A minibinder against a peptidase A2 domain-containing protein

The starting design was a helical minibinder of 63 residues, lying across strands and loops of its target, a peptidase A2 domain-containing protein.

Target sequence: MGLIYKEMELRGPKGGRRFKALMDTGASESFIRATEARLIARPFKMAEPITLELGKGKIKADRIIFANVQLDGYRLHWTFIVISGLSEEVIVGADFFQRWKIKLDPETEKVIIDPKALRIKLTKNKVS

Starting binder: MLTVEEKIELLEKEGRKALAEFMRIMGPDGKQFERILSAFAGLSDEEVAEIAEEELKVWRESQ

Folding the sequences together gives this model.
């Protein structure tokens, strides 16, 4: 009860697509279904696979993508673990919420971000 | 334990300039830093530079 879905645009080297994303603070990681991931990027194979607990048991995942994320007017970025047969197109987990200091308003279902959290400190590249 | 910024500086000192630049633009936390390293493990510096350039083009165009 109380599942929150947001439409998110994810962009990678192959282009951008809008996906239905489950906002899941109970998931420790963020995921994208393999078929959806391949629409926007070529997944990277990780040398160190991750063991995950998803739904019916443990799985190993060894693919990720990098994506530009547009969510509720904010432009963010994240790495998503690629899962074959994921039940959702995209799952946004606690790692994303913690990185960007995002809160979900349960009444409006809007994302709330402190503007200072959106700044990335690029010390050498920005100063030169 | 090294900070993410210190780890990025080590990548530069080791000659991994393209990877270091990618990390600075992405701005990862510690967990995400290790995921990116794992994704690029075993690739030559030239291969990383090619892949990183393709990914960074997406970020530049979306700004």
């Amino acid at each position: 009860m109380g599942l929150i879905y947001k439409e998110m645009e994810l962009r990678g080297p192959k282009g951008g697509r809008r996906f239905k994303a489950l906002m899941d603070t109970g998931a420790s990681e963020s995921f994208i279904r393999a078929t959806e991931a391949r629409l926007i990027a070529r997944p990277f194979k990780m040398a160190e696979p991750i063991t995950l607990e998803l739904g019916k048991g443990k799985i190993k995942a060894d693919r990720i993508i990098f994506a530009n994320v547009q969510l509720d007017g904010y432009r963010l970025h994240w790495t998503f673990i690629v899962i074959s047969g994921l039940s959702e197109e995209v799952i946004v987990g606690a790692d994303f919420f913690q990185r960007w200091k995002i809160k979900l308003d349960p009444e409006t279902e809007k994302v709330i971000i402190d503007p200072k959290a959106l700044r990335i400190k690029l010390t050498k590249n920005k100063v030169s | 334990m090294l900070t993410v910024e210190e780890k990025i500086e080590l990548l530069e000192k080791e000659g991994r300039k393209a990877l270091a630049e990618f990390m600075r633009i992405m701005g990862p936390d510690g967990k995400q830093f290790e995921r990116i390293l794992s994704a690029f493990a075993g690739l030559s510096d030239e291969e990383v530079a090619e892949i990183a350039e393709e990914e960074l083009k997406v970020w530049r165009e979306s700004q």

Binder F22, M26, I36 and F40 gathered around target F66, while binder A39, F40 and I51 covered target F44. The binder's third helix made polar contacts with target E29, A47, E48 and T79, and its fourth reached the target's R11 to P13 stretch. All structures and changes in binding described here were computed, and none was measured. Each trial mutated the baseline, meaning the best binder so far.

Trial 1, A39D+I51E, was far inferior by the score. No reliable pose emerged. Both binder residues had touched target F44, with A39 also against I64, so placing carboxylates on this greasy patch probably cost too much in lost hydration.

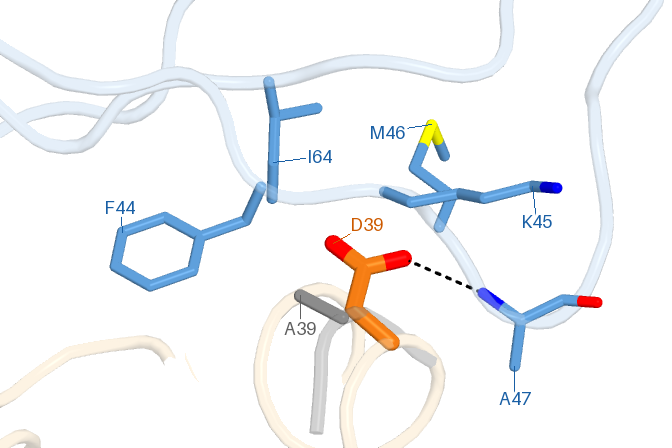
A39D near target F44, M46 and I64, with the old side chain gray, the new one orange and target residues blue. Throughout, dashed lines are the polar contacts of just the one model drawn; the description keeps to bonds found in a majority of the models.

In trial 2, F22E+A39G had a strongly negative predicted effect. Again the binder could not be placed with confidence. Glutamate replaced a ring that lay on target F66, and glycine removed the methyl facing target F44 and I64. Either loss could have been responsible.

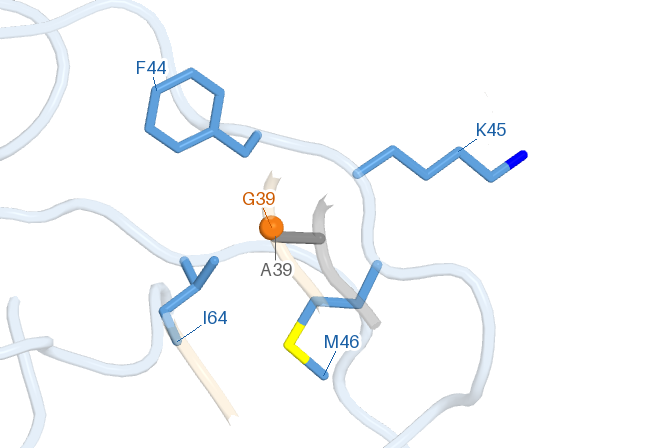
A39G beside target F44, M46 and I64.

Trial 3, S38A+A39Y, was expected to hurt. Its pose was also uncertain. Binder S38 had hydrogen-bonded to the backbone of target A47 and E48, which alanine's side chain cannot do, and tyrosine may have been too large for the space A39 occupied.

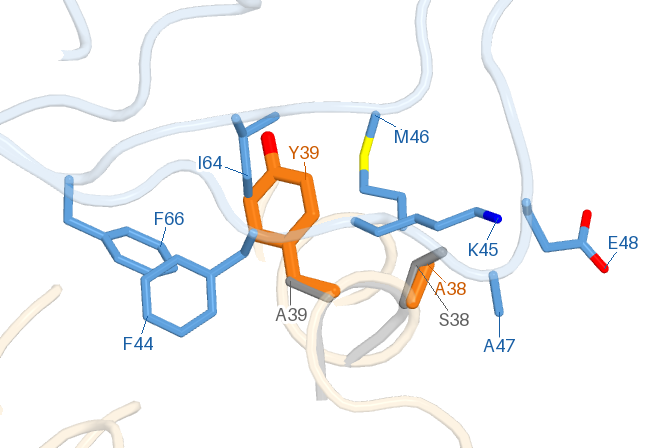
S38A+A39Y laid onto the earlier pose, near target F44, A47, E48 and I64.

Trial 4, I51V+E55Q, was far superior by the score and became the baseline. Binder V51 still touched target F44, Q55 still lay against target P13 and F66, and binder V58 gained a backbone hydrogen bond to target N68. Such similar contacts explain little. Removing a charge beside nonpolar residues may have helped, but neither mutation was tested alone.

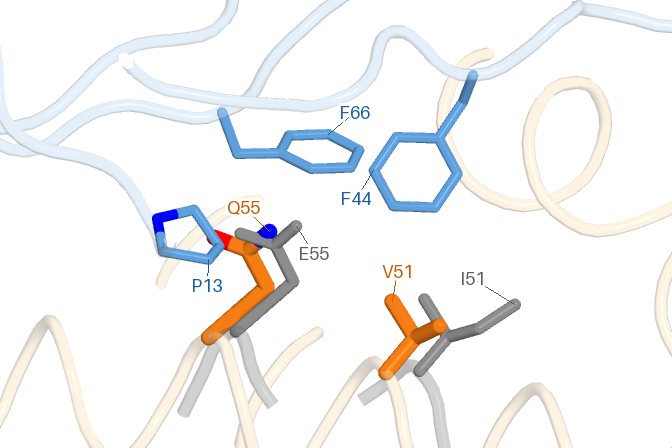
I51V+E55Q with target P13, F44 and F66.

For trial 5, A39E, the predicted effect was strongly negative. The baseline's alanine rested against target I64, whereas glutamate left no dependable pose. Together with the aspartate, glycine and tyrosine variants, this single mutation suggested a tight site suited to a small nonpolar side chain.

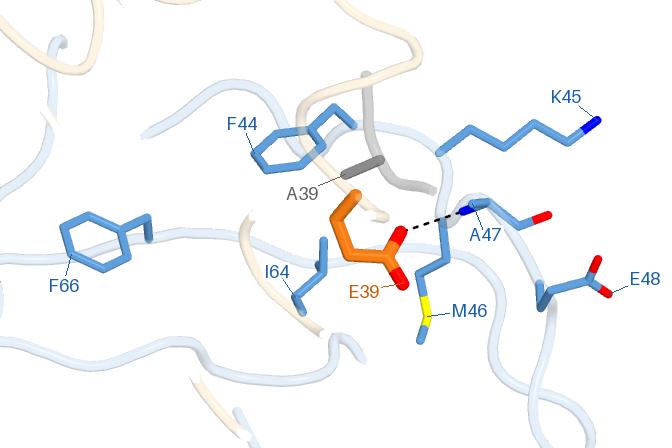
A39E among target F44, M46, I64 and F66.

Trial 6, E5R+F22Y, was expected to hurt considerably. Binder position 5 had no stable target contact either way. Y22 stayed on target F66 and added a hydrogen bond to H77, and binder R35 reached target I64. However, binder M26, S38 and Q55 lost touch with target F66, M46 and P13, respectively. The new bond may have come at the expense of surrounding packing.

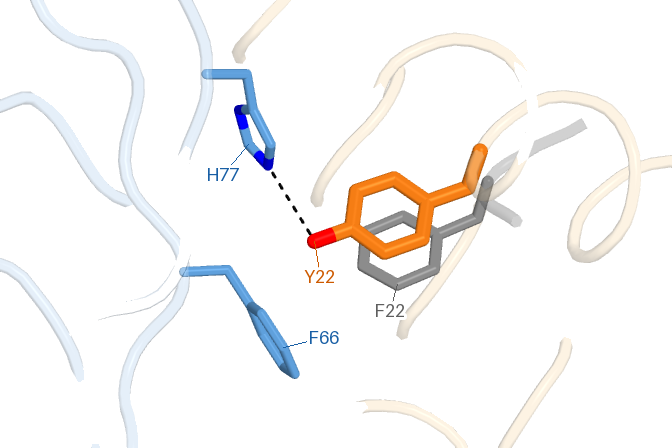
F22Y with target F66 and H77.

In trial 7, V58A proved far inferior by the score. Alanine kept the backbone hydrogen bond to target N68 but gave up valine's contacts with target R11, G12 and P13. The branched side chain apparently supplied a fit that a lone methyl could not.

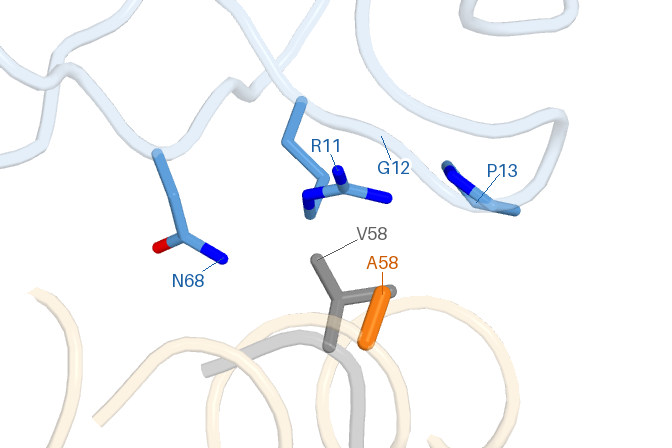
V58A beside target R11, G12, P13 and N68.

Trial 8, Q32N+Q63R, had a negative predicted effect. Binder N32 retained the hydrogen bond to target T79 but, being one methylene shorter, no longer reached W78. Binder position 63 only grazed target R75 in both versions, making the shortening the likelier cause.

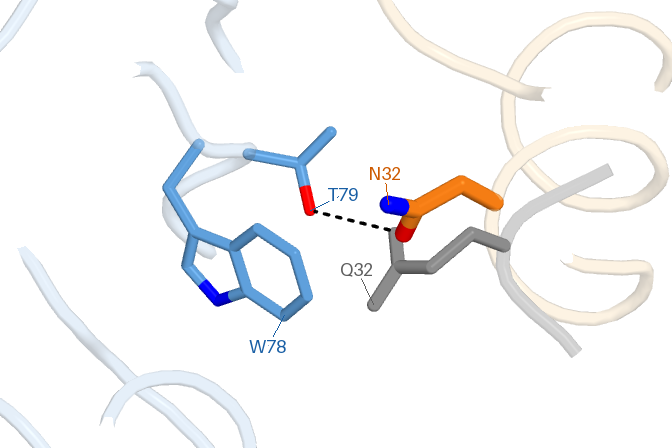
Q32N with target W78 and T79.

Trial 9, F22L+Q55D, was expected to hurt substantially. The pose shifted. Both new residues touched target F66, but D55 lacked glutamine's contact with P13. Binder M26 gained a backbone hydrogen bond to target R99, while K31 lost its salt bridge to target E29, R35 left target M46 and I36 left target F66. Smaller side chains, one of them charged, may have seated the binder less well.

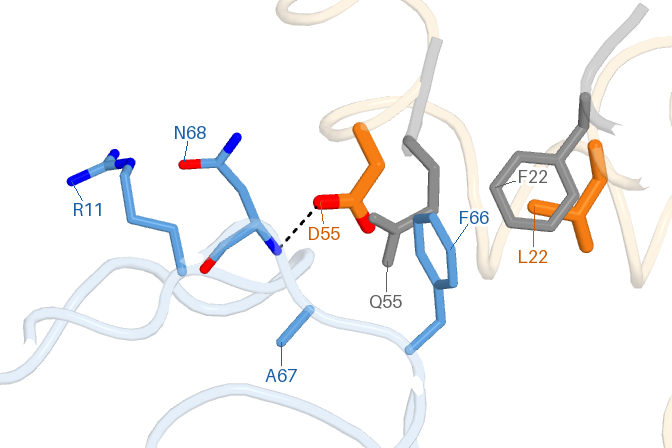
F22L+Q55D near target F66 and N68, with the old binder laid onto the new pose.

The predicted effect of trial 10, E54R+W59Y, was large and negative. R54 lost the contact glutamate had made with target P13. Y59 still met target N68, but binder I25 came away from target H77. Both the charge reversal and the smaller ring were plausible causes.

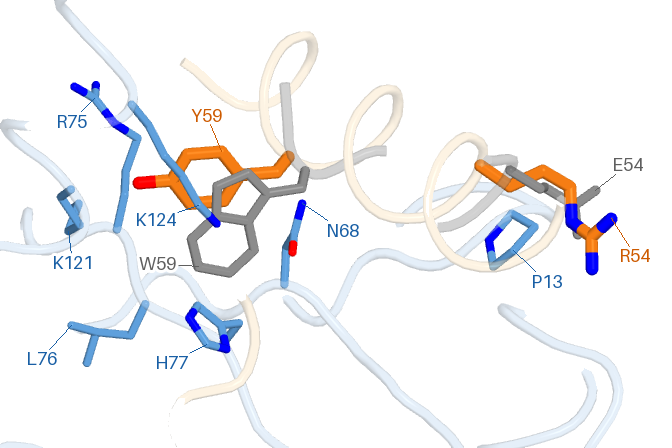
E54R+W59Y near target P13, N68 and H77.

Trial 11, K31L+S38G, was much inferior by the score. Leucine could not keep the salt bridge to target E29. Glycine preserved the backbone pairing with target A47 but lost serine's other bonds to A47 and E48 and its contact with M46. Binder R35 also left target M46 and I50, and S62 no longer rested on target N68. The third helix seemed to have lost polar anchoring.

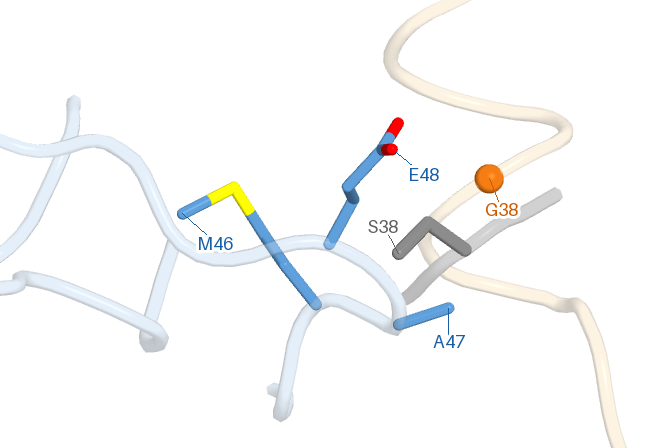
S38G beside target M46, A47 and E48.

Trial 12, V58Y, was expected to hurt. Tyrosine touched target G12, P13 and N68 but lost R11 and the backbone bond to N68. Binder Q55 left target P13 and F66, and S62 lost its hydrogen bond to target N68, although I25 and M26 gained backbone bonds to target R99. With alanine also disfavored, valine looked about the right size.

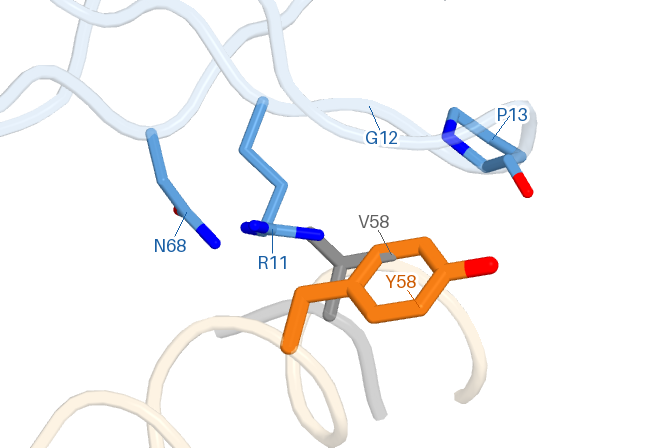
V58Y with target R11, G12, P13 and N68.

In trial 13, I25M+Q63N was about level by the score, and the baseline stayed. Binder M25 kept touching target H77 but lost the backbone bond to it and the contact with L122, while position 63 remained marginal. Gains elsewhere, including hydrogen bonds to target D95 and R99, may have offset these losses and others at N68.

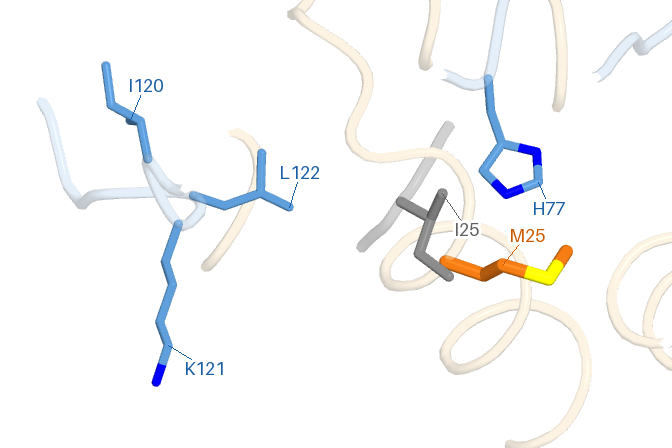
I25M near target H77 and L122.

Trial 14, G27Q, had a positive predicted effect and was carried forward. In the baseline, this binder loop glycine had no persistent target contact. Glutamine lay against target W100 and made a backbone hydrogen bond to R99. Binder Q55 also bonded to target H77, though it left P13, and some contact with target N68 was lost. The gain probably came from giving the loop a side chain able to reach the indole.

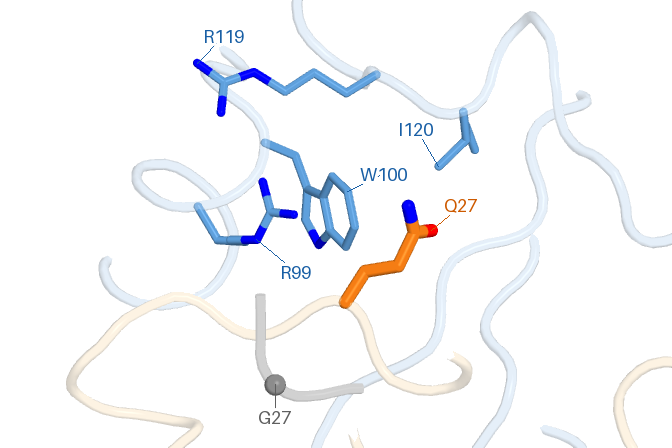
G27Q near target R99 and W100, with the old binder laid onto the new pose.

Trial 15, R60M, was expected to make essentially no difference and was not kept. Neither side chain engaged the target steadily, consistent with a position outside the interface. Binder S62 did regain contact with target N68.

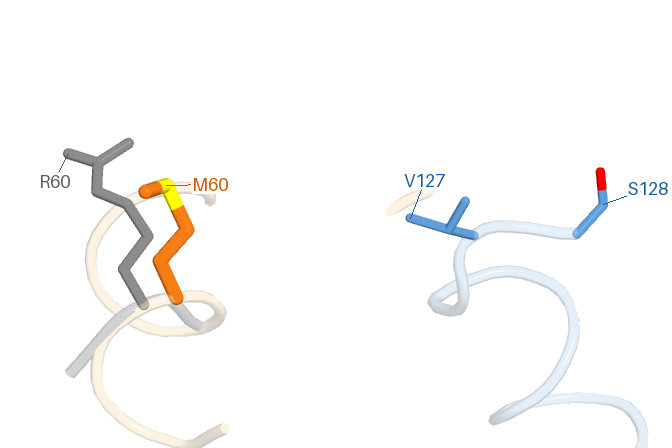
R60M with target V127 and S128.

Trial 16, E14Q+F40L, was superior by the score and became the baseline. Binder position 14 stayed clear of the target, and L40 kept target F44 but gave up F66. Binder V58 gained target H77 and S62 gained N68, while M26, Q32 and S38 lost packing against target F66, T79 and M46, respectively. These contacts do not explain the improvement, and neither mutation can take sole credit.

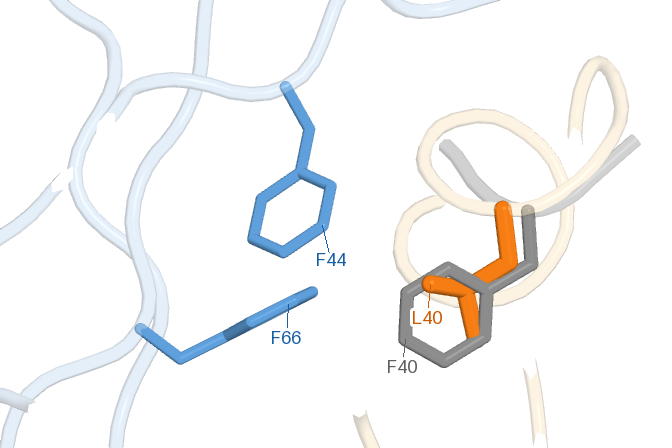
F40L with target F44 and F66.

Trial 17, K31R+Q32M, was expected to hurt. R31 preserved the salt bridge to target E29, and M32 touched target W78 but lost the hydrogen bond to T79. Binder R35 also left target M46 and I50, and S38 lost its backbone pairing with target A47. Read alongside the asparagine variant, this suggested that position 32 needed both reach and a polar tip.

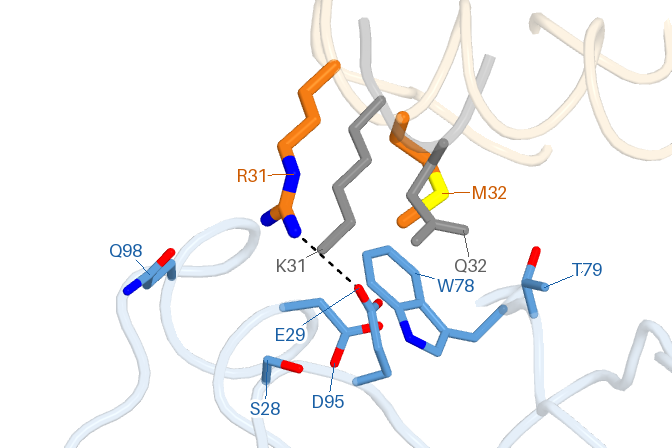
K31R+Q32M near target E29, W78 and T79.

The best design came from trial 16 and carried E14Q+G27Q+F40L+I51V+E55Q. It was far superior to the start by the score, with a confidently predicted interface.

Final binder: MLTVEEKIELLEKQGRKALAEFMRIMQPDGKQFERILSALAGLSDEEVAEVAEEQLKVWRESQ

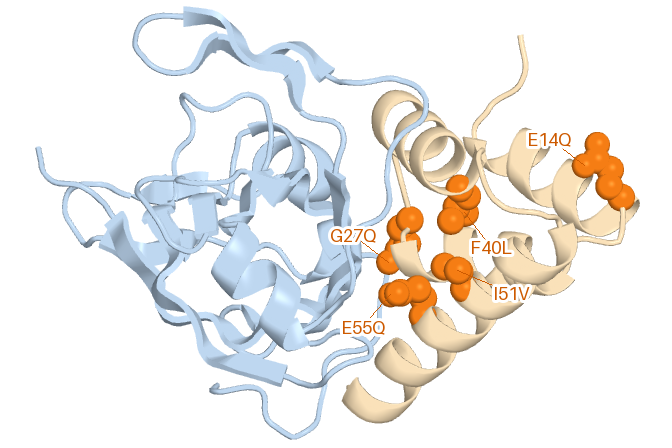
The final complex, with the target pale blue, the binder pale orange and side chains differing from the start as orange spheres.

For this target, the predictions favored nonpolar cover of target F44 and F66, supplied by binder F22, I36, L40 and V51, with neutral Q55 alongside. Fit appeared to matter more than bulk: a small alanine at binder position 39, and valine at 58 against target R11 to P13. Around that core they favored binder Q27 against target W100, Q32 spanning target W78 and T79, S38 bonding to the target backbone at A47 and E48, and positive side chains at 31 and 35 facing target E29.

The predictions argued against acidic residues on the hydrophobic patch, shrinking or enlarging binder positions 39 and 58, and giving up the third helix's polar anchors. Variants that replaced binder F22 also fared poorly. The clearest evidence came from single mutations at 27, 39 and 58, while the other preferences rested on paired mutations or modelled contacts alone.